A histidine wedged between two acidic residues marked out this site, in a short loop flanked by helices and strands. The target was a PadR N-terminal domain-containing transcription regulator from Bacillota, and the binder was a 118-residue nanobody. Every structure and every binding verdict here came from prediction, and none from measurement.

The target sequence was: MSITADIIRGHTETIILANLMEHDSYGYQINKDILRKTDNRYELKEATLYTAFRRLEQAGYITAYWGDEKVGARRRYYSITQEGRKACERGLREWKEAKAMIDRLLEPAQ

The starting nanobody was: EVQLVESGGGVVQPGRSLRLSCAASGFDFRYWRMHWVRQAPGKGLEWIGNIILLDITKYNPSLKSLVTISRDDSTNTLYLQMNSLRAEDTAIYYCARLYKPRGQGTYWGKGTLVTVSS

Folding the sequences together gives this model.
């Protein structure tokens, strides 16, 4: 129940796209990266992640394929598309603008 | 076809600065993370840093104060500014578009040699 968690959840799609900018990935690995980048303080719930993957796929921002694992269950990998890269830029720009406004509103006395 | 061509290398005196360029073609340069990597004689590859969307940069912590990565999307050119060069900075410098596996490919330039010497 933290305001930080609510803010992060509101950017789930951009976080996923940013994670895919340099490699294909799957849900568990994306959450491991989120844990690492947040010093083990945050991870996405599975339902949130699945909903985001579906929305990104429907928008044409990612594609899915099954991995070629020889041991255990095959994983569903996601690859960012060119339109997904453009959407990532829009999401990052939107956050930059939002952060700047929030910072000004939260500044103590001028 | 994806092509990356580095330039700007050469012999430079210790303490001086040098800017390297990497001309990119064959892809939508603006939307890809681009890297600089170097290889000193007889050593492995050393990652210098990268630049991503909105010119956000990350650097190898050991080099952070000595280098600056920038880009010009209008000319599809990646830059590496190096300051206060030392003999240990002698290396082949590569620009790269790195992508881990499956379908999108990793591309390297052929490199440009920088020699820091009196």

Residues were numbered sequentially along each chain, without an antibody numbering scheme.

Round one tried Tyr99Lys in CDR3, and all told, the variant was predicted to bind far more weakly. The tyrosine had lain against the target from Met21 through Asp24, hydrogen bonding to the backbone of Leu20 and to both backbone and side chain of Asp24. With lysine, the nanobody could not be placed reliably. Presumably a flexible, charged chain was a poor substitute for that ring and its hydroxyl, and the starting design stood.

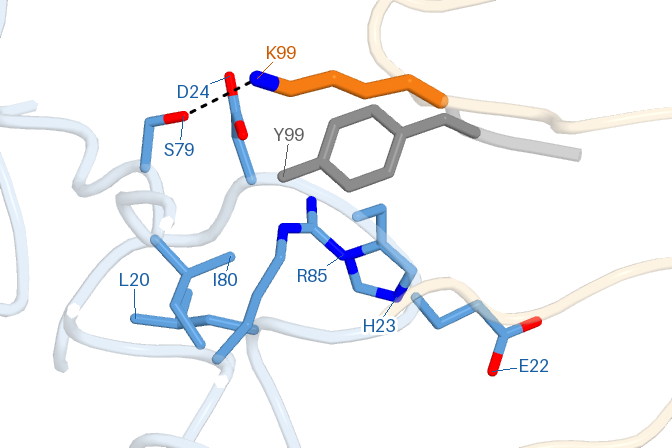
Tyr99Lys is shown with the old side chain in gray, the new one in orange, and target residues including Leu20, His23 and Asp24 in blue. These views use one predicted model apiece and draw its polar contacts as dashes; the discussion ignores those that don't recur across predictions.

Round two brought Pro101Gly, which was modelled as affinity-enhancing. Both proline and glycine only grazed the target's Asp24, but next door, the backbone of the binder's Arg102 gained a hydrogen bond to that aspartate. Removing the rigid proline ring probably let the loop settle against the target. This variant became the running best.

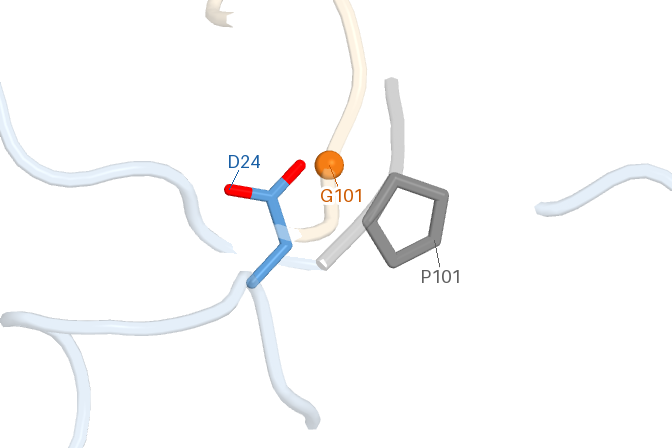
Pro101Gly is shown beside the target's Asp24.

In round three the change was Arg30Tyr/Gly101Lys, and the computed verdict was strongly destabilizing for binding. Position 30 exchanged a salt bridge with the target's Glu89 for a hydrogen bond and packing, while the lysine pressed against target Asp24 and Ser79. Nearby, the binder's Tyr99 lost its bond to the Asp24 backbone, and its Gln104 lost bonds to target Ser79 and Ile80. The lysine may have crowded that corner, but neither mutation was tested alone, and both were dropped.

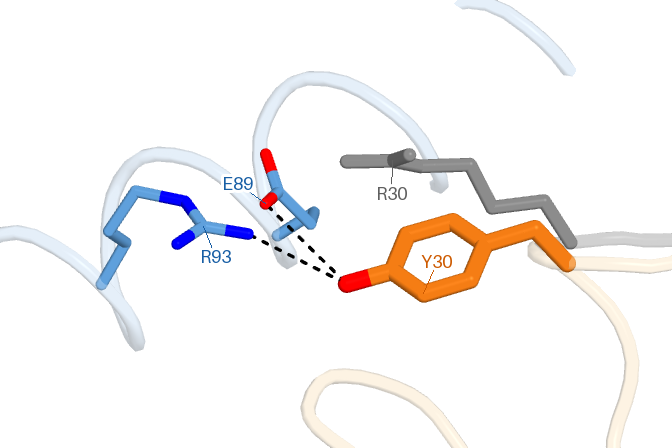
Arg30Tyr is shown with the target's Glu89 and Arg93.

Judged against the running best, Arg102Met in round four conferred no real change in predicted binding. Methionine rested on the target's Tyr65 as arginine had, and the backbone bond to target Asp24 survived. The positive charge seemed dispensable, though with nothing gained, arginine stayed.

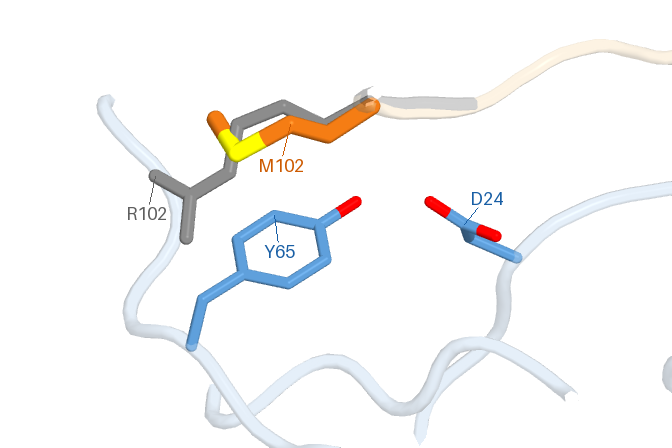
Arg102Met is shown with the target's Asp24 and Tyr65.

Versus the running best, round five's Arg102Gly was expected to bind about equally well. Removing the side chain ended the packing on target Tyr65 but preserved the backbone bond to Asp24. Elsewhere, binder Lys100 gained contact with target His23, and binder Tyr31 lost its backbone bond to target Arg85. The Tyr65 contact was apparently cheap to lose, and the running best was unchanged.

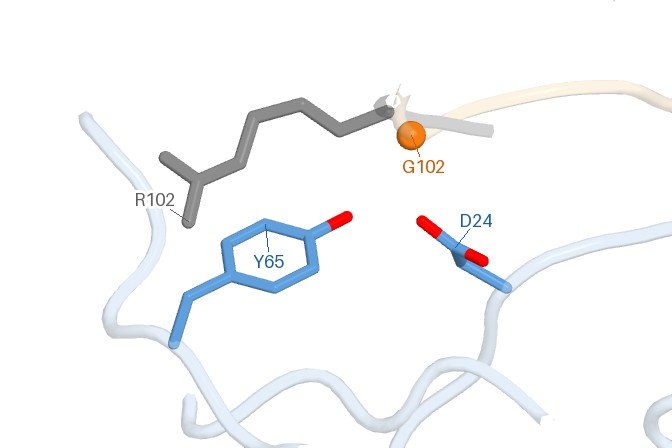
Arg102Gly appears alongside target residues Asp24 and Tyr65.

Round six tried Arg102Gly/Gly105Ser, and on balance this variant was predicted to bind much the same. Glycine behaved as before, and position 105 had no lasting contact with the target in either form. The binder's Tyr99 gained packing on target Asp24 and a hydrogen bond to Ser79, while giving up its bond to the Leu20 backbone. Those shifts may have offset one another, and the pair was not kept.

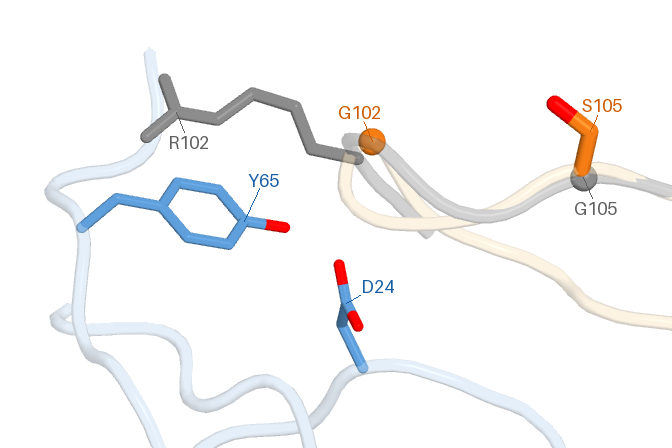
Arg102Gly/Gly105Ser is shown with the target's Asp24 and Tyr65.

Round seven's mutation, Arg102Pro, was modelled as affinity-neutral. Proline still lay against target Tyr65, but the backbone bond to Asp24 disappeared, as suits a residue with no amide hydrogen to donate. New packing of binder Tyr99 on target Asp24, and of binder Lys100 on target His23, may have compensated. Arginine again remained.

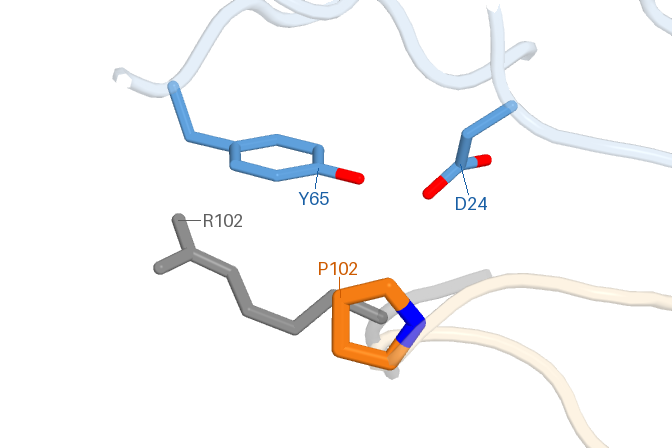
Arg102Pro is drawn near the target's Asp24 and Tyr65.

For round eight the change was Phe29Ile/Arg33Tyr in CDR1, and the computed verdict was stabilizing for binding. Position 29 made no persistent target contact before or after. Position 33 gave up a salt bridge with the target's Glu22, but the tyrosine packed against both Glu22 and Met21. Covering a greasy methionine can be worth more than an ion pair that competes with water, although an indirect contribution from the isoleucine could not be excluded. Both mutations were carried forward.

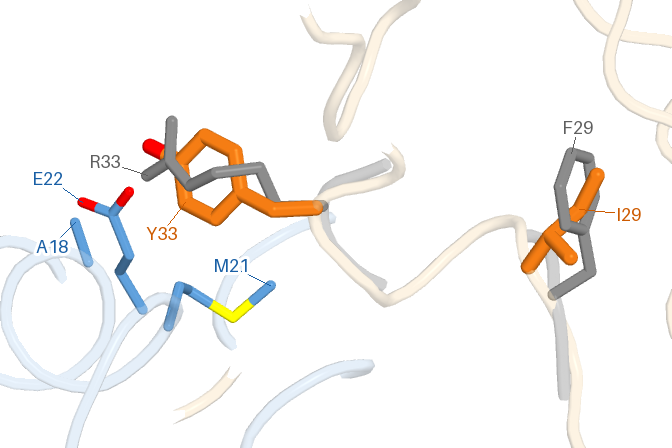
Phe29Ile/Arg33Tyr is shown with the target's Ala18, Met21 and Glu22.

Judged against that new running best, Tyr31Asp/Lys100Leu in round nine left predicted binding about where it was. The tyrosine had spread over the target's Arg85, Lys86 and Glu89. Aspartate still touched Arg85 and added a salt bridge to Lys86 and a hydrogen bond to Gln82, but it also brought negative charge close to Glu89, so gains and costs plausibly cancelled. At position 100, leucine kept the main-chain bonds to target Glu22 and Asp24. Neither mutation was retained.

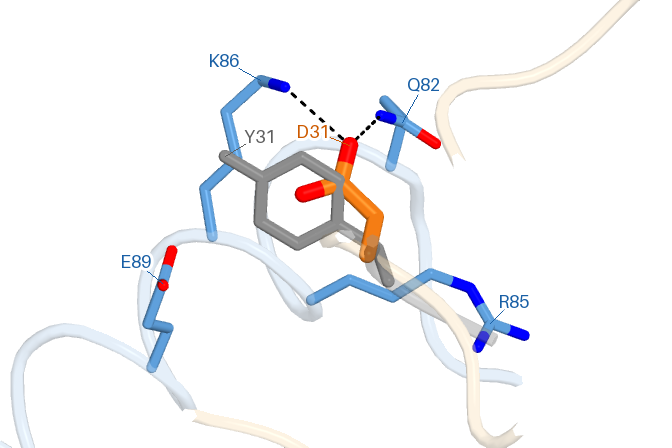
Tyr31Asp is shown among the target's Gln82, Arg85, Lys86 and Glu89.

Versus the running best, Tyr99Ser in round ten was predicted to bind worse. Serine bonded to the backbone of target Glu22, but the ring's packing and its bonds to Leu20 and Asp24 were gone. The binder's Lys100 and Gln104 also lost bonds to the target backbone, at Glu22 and Ile80. Despite some new hydrogen bonds elsewhere, a hydroxyl without the ring's reach and surface seemed insufficient, and tyrosine stayed.

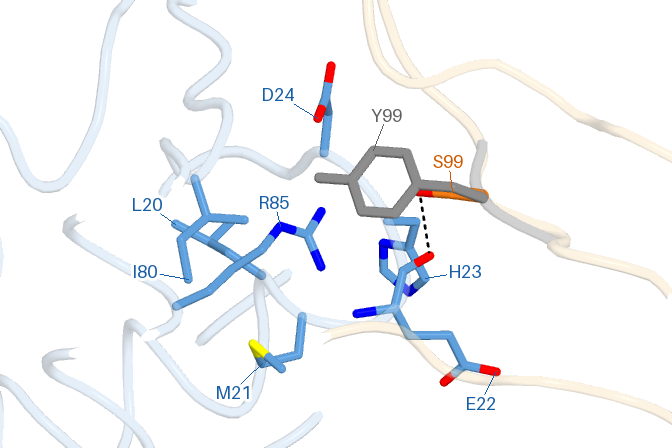
Tyr99Ser is shown with the target's Leu20 through Asp24, Ile80 and Arg85.

Round eleven tried Tyr99Arg/Gln104Leu, and all told, the variant was expected to bind more weakly. Arginine kept the bond to the target's Leu20 backbone and formed a salt bridge with Asp24, but it no longer covered Met21 or Glu22, and it sat near the positive charge of target Arg85. Leucine, lacking glutamine's amide, surrendered the hydrogen bonds to target Ser79, Ile80 and Arg85. Either mutation could have caused the decline, and both were set aside.

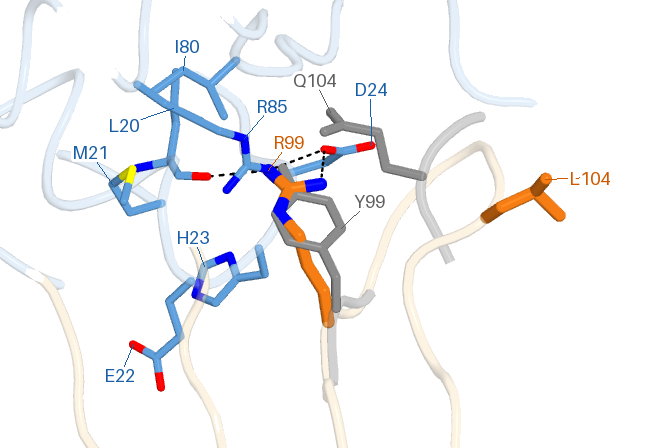
Tyr99Arg/Gln104Leu appears with target residues including Leu20, Asp24, Ile80 and Arg85.

Round twelve returned to Arg102Pro, now with the altered CDR1, and it was again modelled as affinity-neutral. Proline held the contact with target Tyr65 and lost the backbone bond to Asp24, this time with no gains elsewhere. That suggested the bond itself mattered little, so it might not fully explain round two. The running best stood.

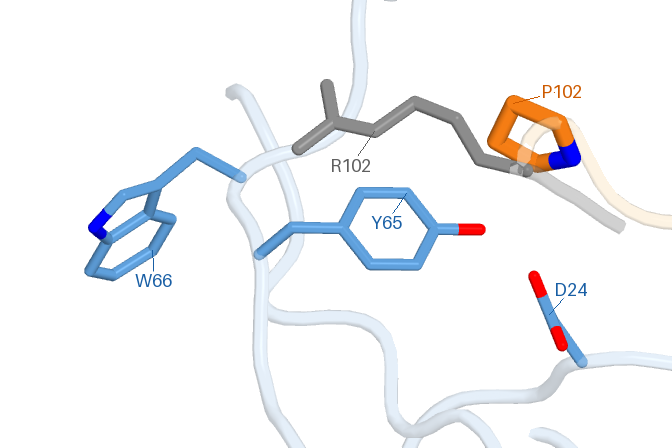
Arg102Pro is shown with the target's Asp24, Tyr65 and Trp66.

In round thirteen the change was Lys100Ser, and the computed verdict was neutral for binding. Serine made the same backbone-to-backbone hydrogen bonds with target Glu22 and Asp24. Such bonds need no particular side chain, which would also explain why leucine had kept them. Lysine was left in place.

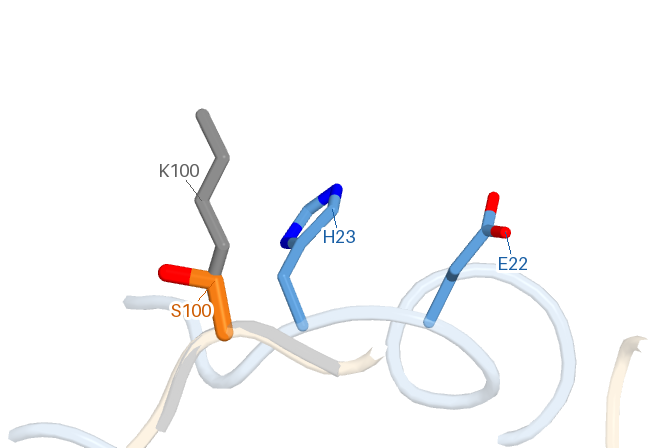
Lys100Ser is drawn beside the target's Glu22 and His23.

Judged against the running best, Ile52Tyr in round fourteen conferred improved predicted binding. This CDR2 position leaned on the target's Met21 both before and after, and the binder's Leu54 gained packing against target Glu89. The broader ring may have covered the methionine more fully, since aromatic faces pair well with its polarizable sulfur. The variant became the running best.

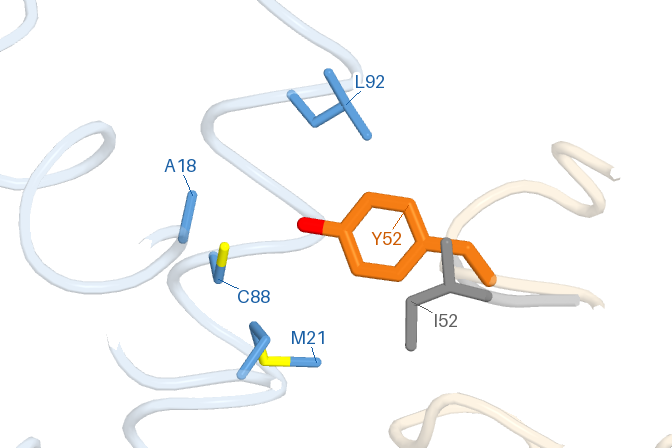
Ile52Tyr is shown with the target's Ala18, Met21, Cys88 and Leu92.

Versus that design, Arg102His in round fifteen was predicted to bind about as well. Histidine reproduced both the backbone bond to target Asp24 and the packing on Tyr65. The position once more looked indifferent to its side chain, and the mutation was not adopted.

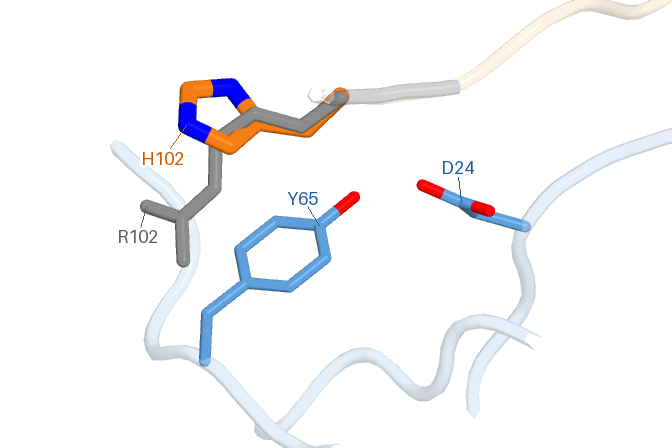
Arg102His appears next to the target's Asp24 and Tyr65.

Round sixteen tried Leu98Asp/Tyr99Trp, and overall the variant was computed to bind more weakly. Tryptophan touched more of the target, reaching Ile80 and Arg85, but made none of tyrosine's hydrogen bonds, and binder Gln104 lost its bonds to target Ser79 and Ile80. Position 98 only brushed target Glu22 either way, though aspartate put a like charge in its neighbourhood. Extra bulk seemed a poor trade for those bonds, but the two mutations were not separated, and neither was kept.

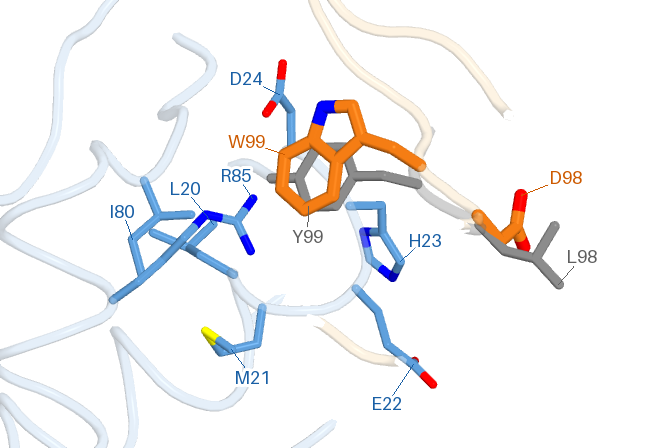
Leu98Asp/Tyr99Trp is shown with the target's Leu20 through Asp24, Ile80 and Arg85.

The best of the series was therefore the round fourteen design, carrying Phe29Ile/Arg33Tyr/Ile52Tyr/Pro101Gly. It was predicted to bind far better than the start, with a confidently modelled interface.

Its sequence was: EVQLVESGGGVVQPGRSLRLSCAASGFDIRYWYMHWVRQAPGKGLEWIGNIYLLDITKYNPSLKSLVTISRDDSTNTLYLQMNSLRAEDTAIYYCARLYKGRGQGTYWGKGTLVTVSS

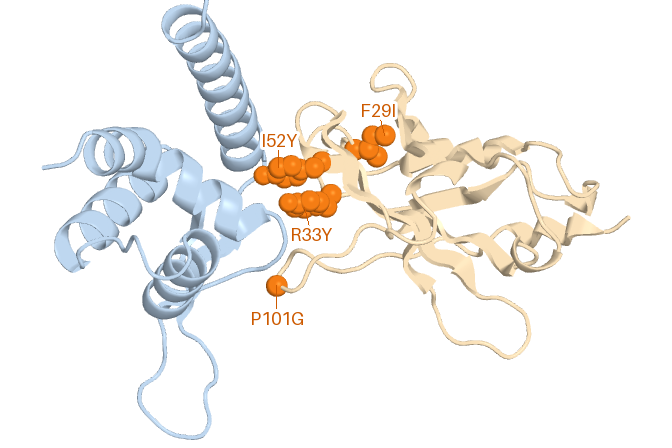
The whole final complex is shown with the target in pale blue, the binder in pale orange, and the side chains that differ from the start as orange spheres.

So what did this target want? The predictions favored tyrosine at binder position 99, where it combined packing and hydrogen bonding along the target's Leu20 through Asp24. They favored glycine at 101, and tyrosine against target Met21 at 52 and probably at 33, the latter tested only alongside isoleucine at 29. The best design also kept a glutamine at 104 bonded to target Ser79, Ile80 and Arg85, while binder Arg30, Tyr31, Trp32, Leu53 and Leu54 lined the target helix from Arg85 to Arg93.

Binder positions 100 and 102 tolerated every side chain tried, with no predicted gain. The predictions disfavored every variant that replaced Tyr99, whether with something small, charged or larger, and gave more tentative warnings against a long side chain at 101, losing the salt bridge at 30, or disturbing the hydrogen bonds of Gln104. Above all, they favored a binder with aromatic cover over the target's methionine and a CDR3 able to lay its tyrosine along the acidic loop.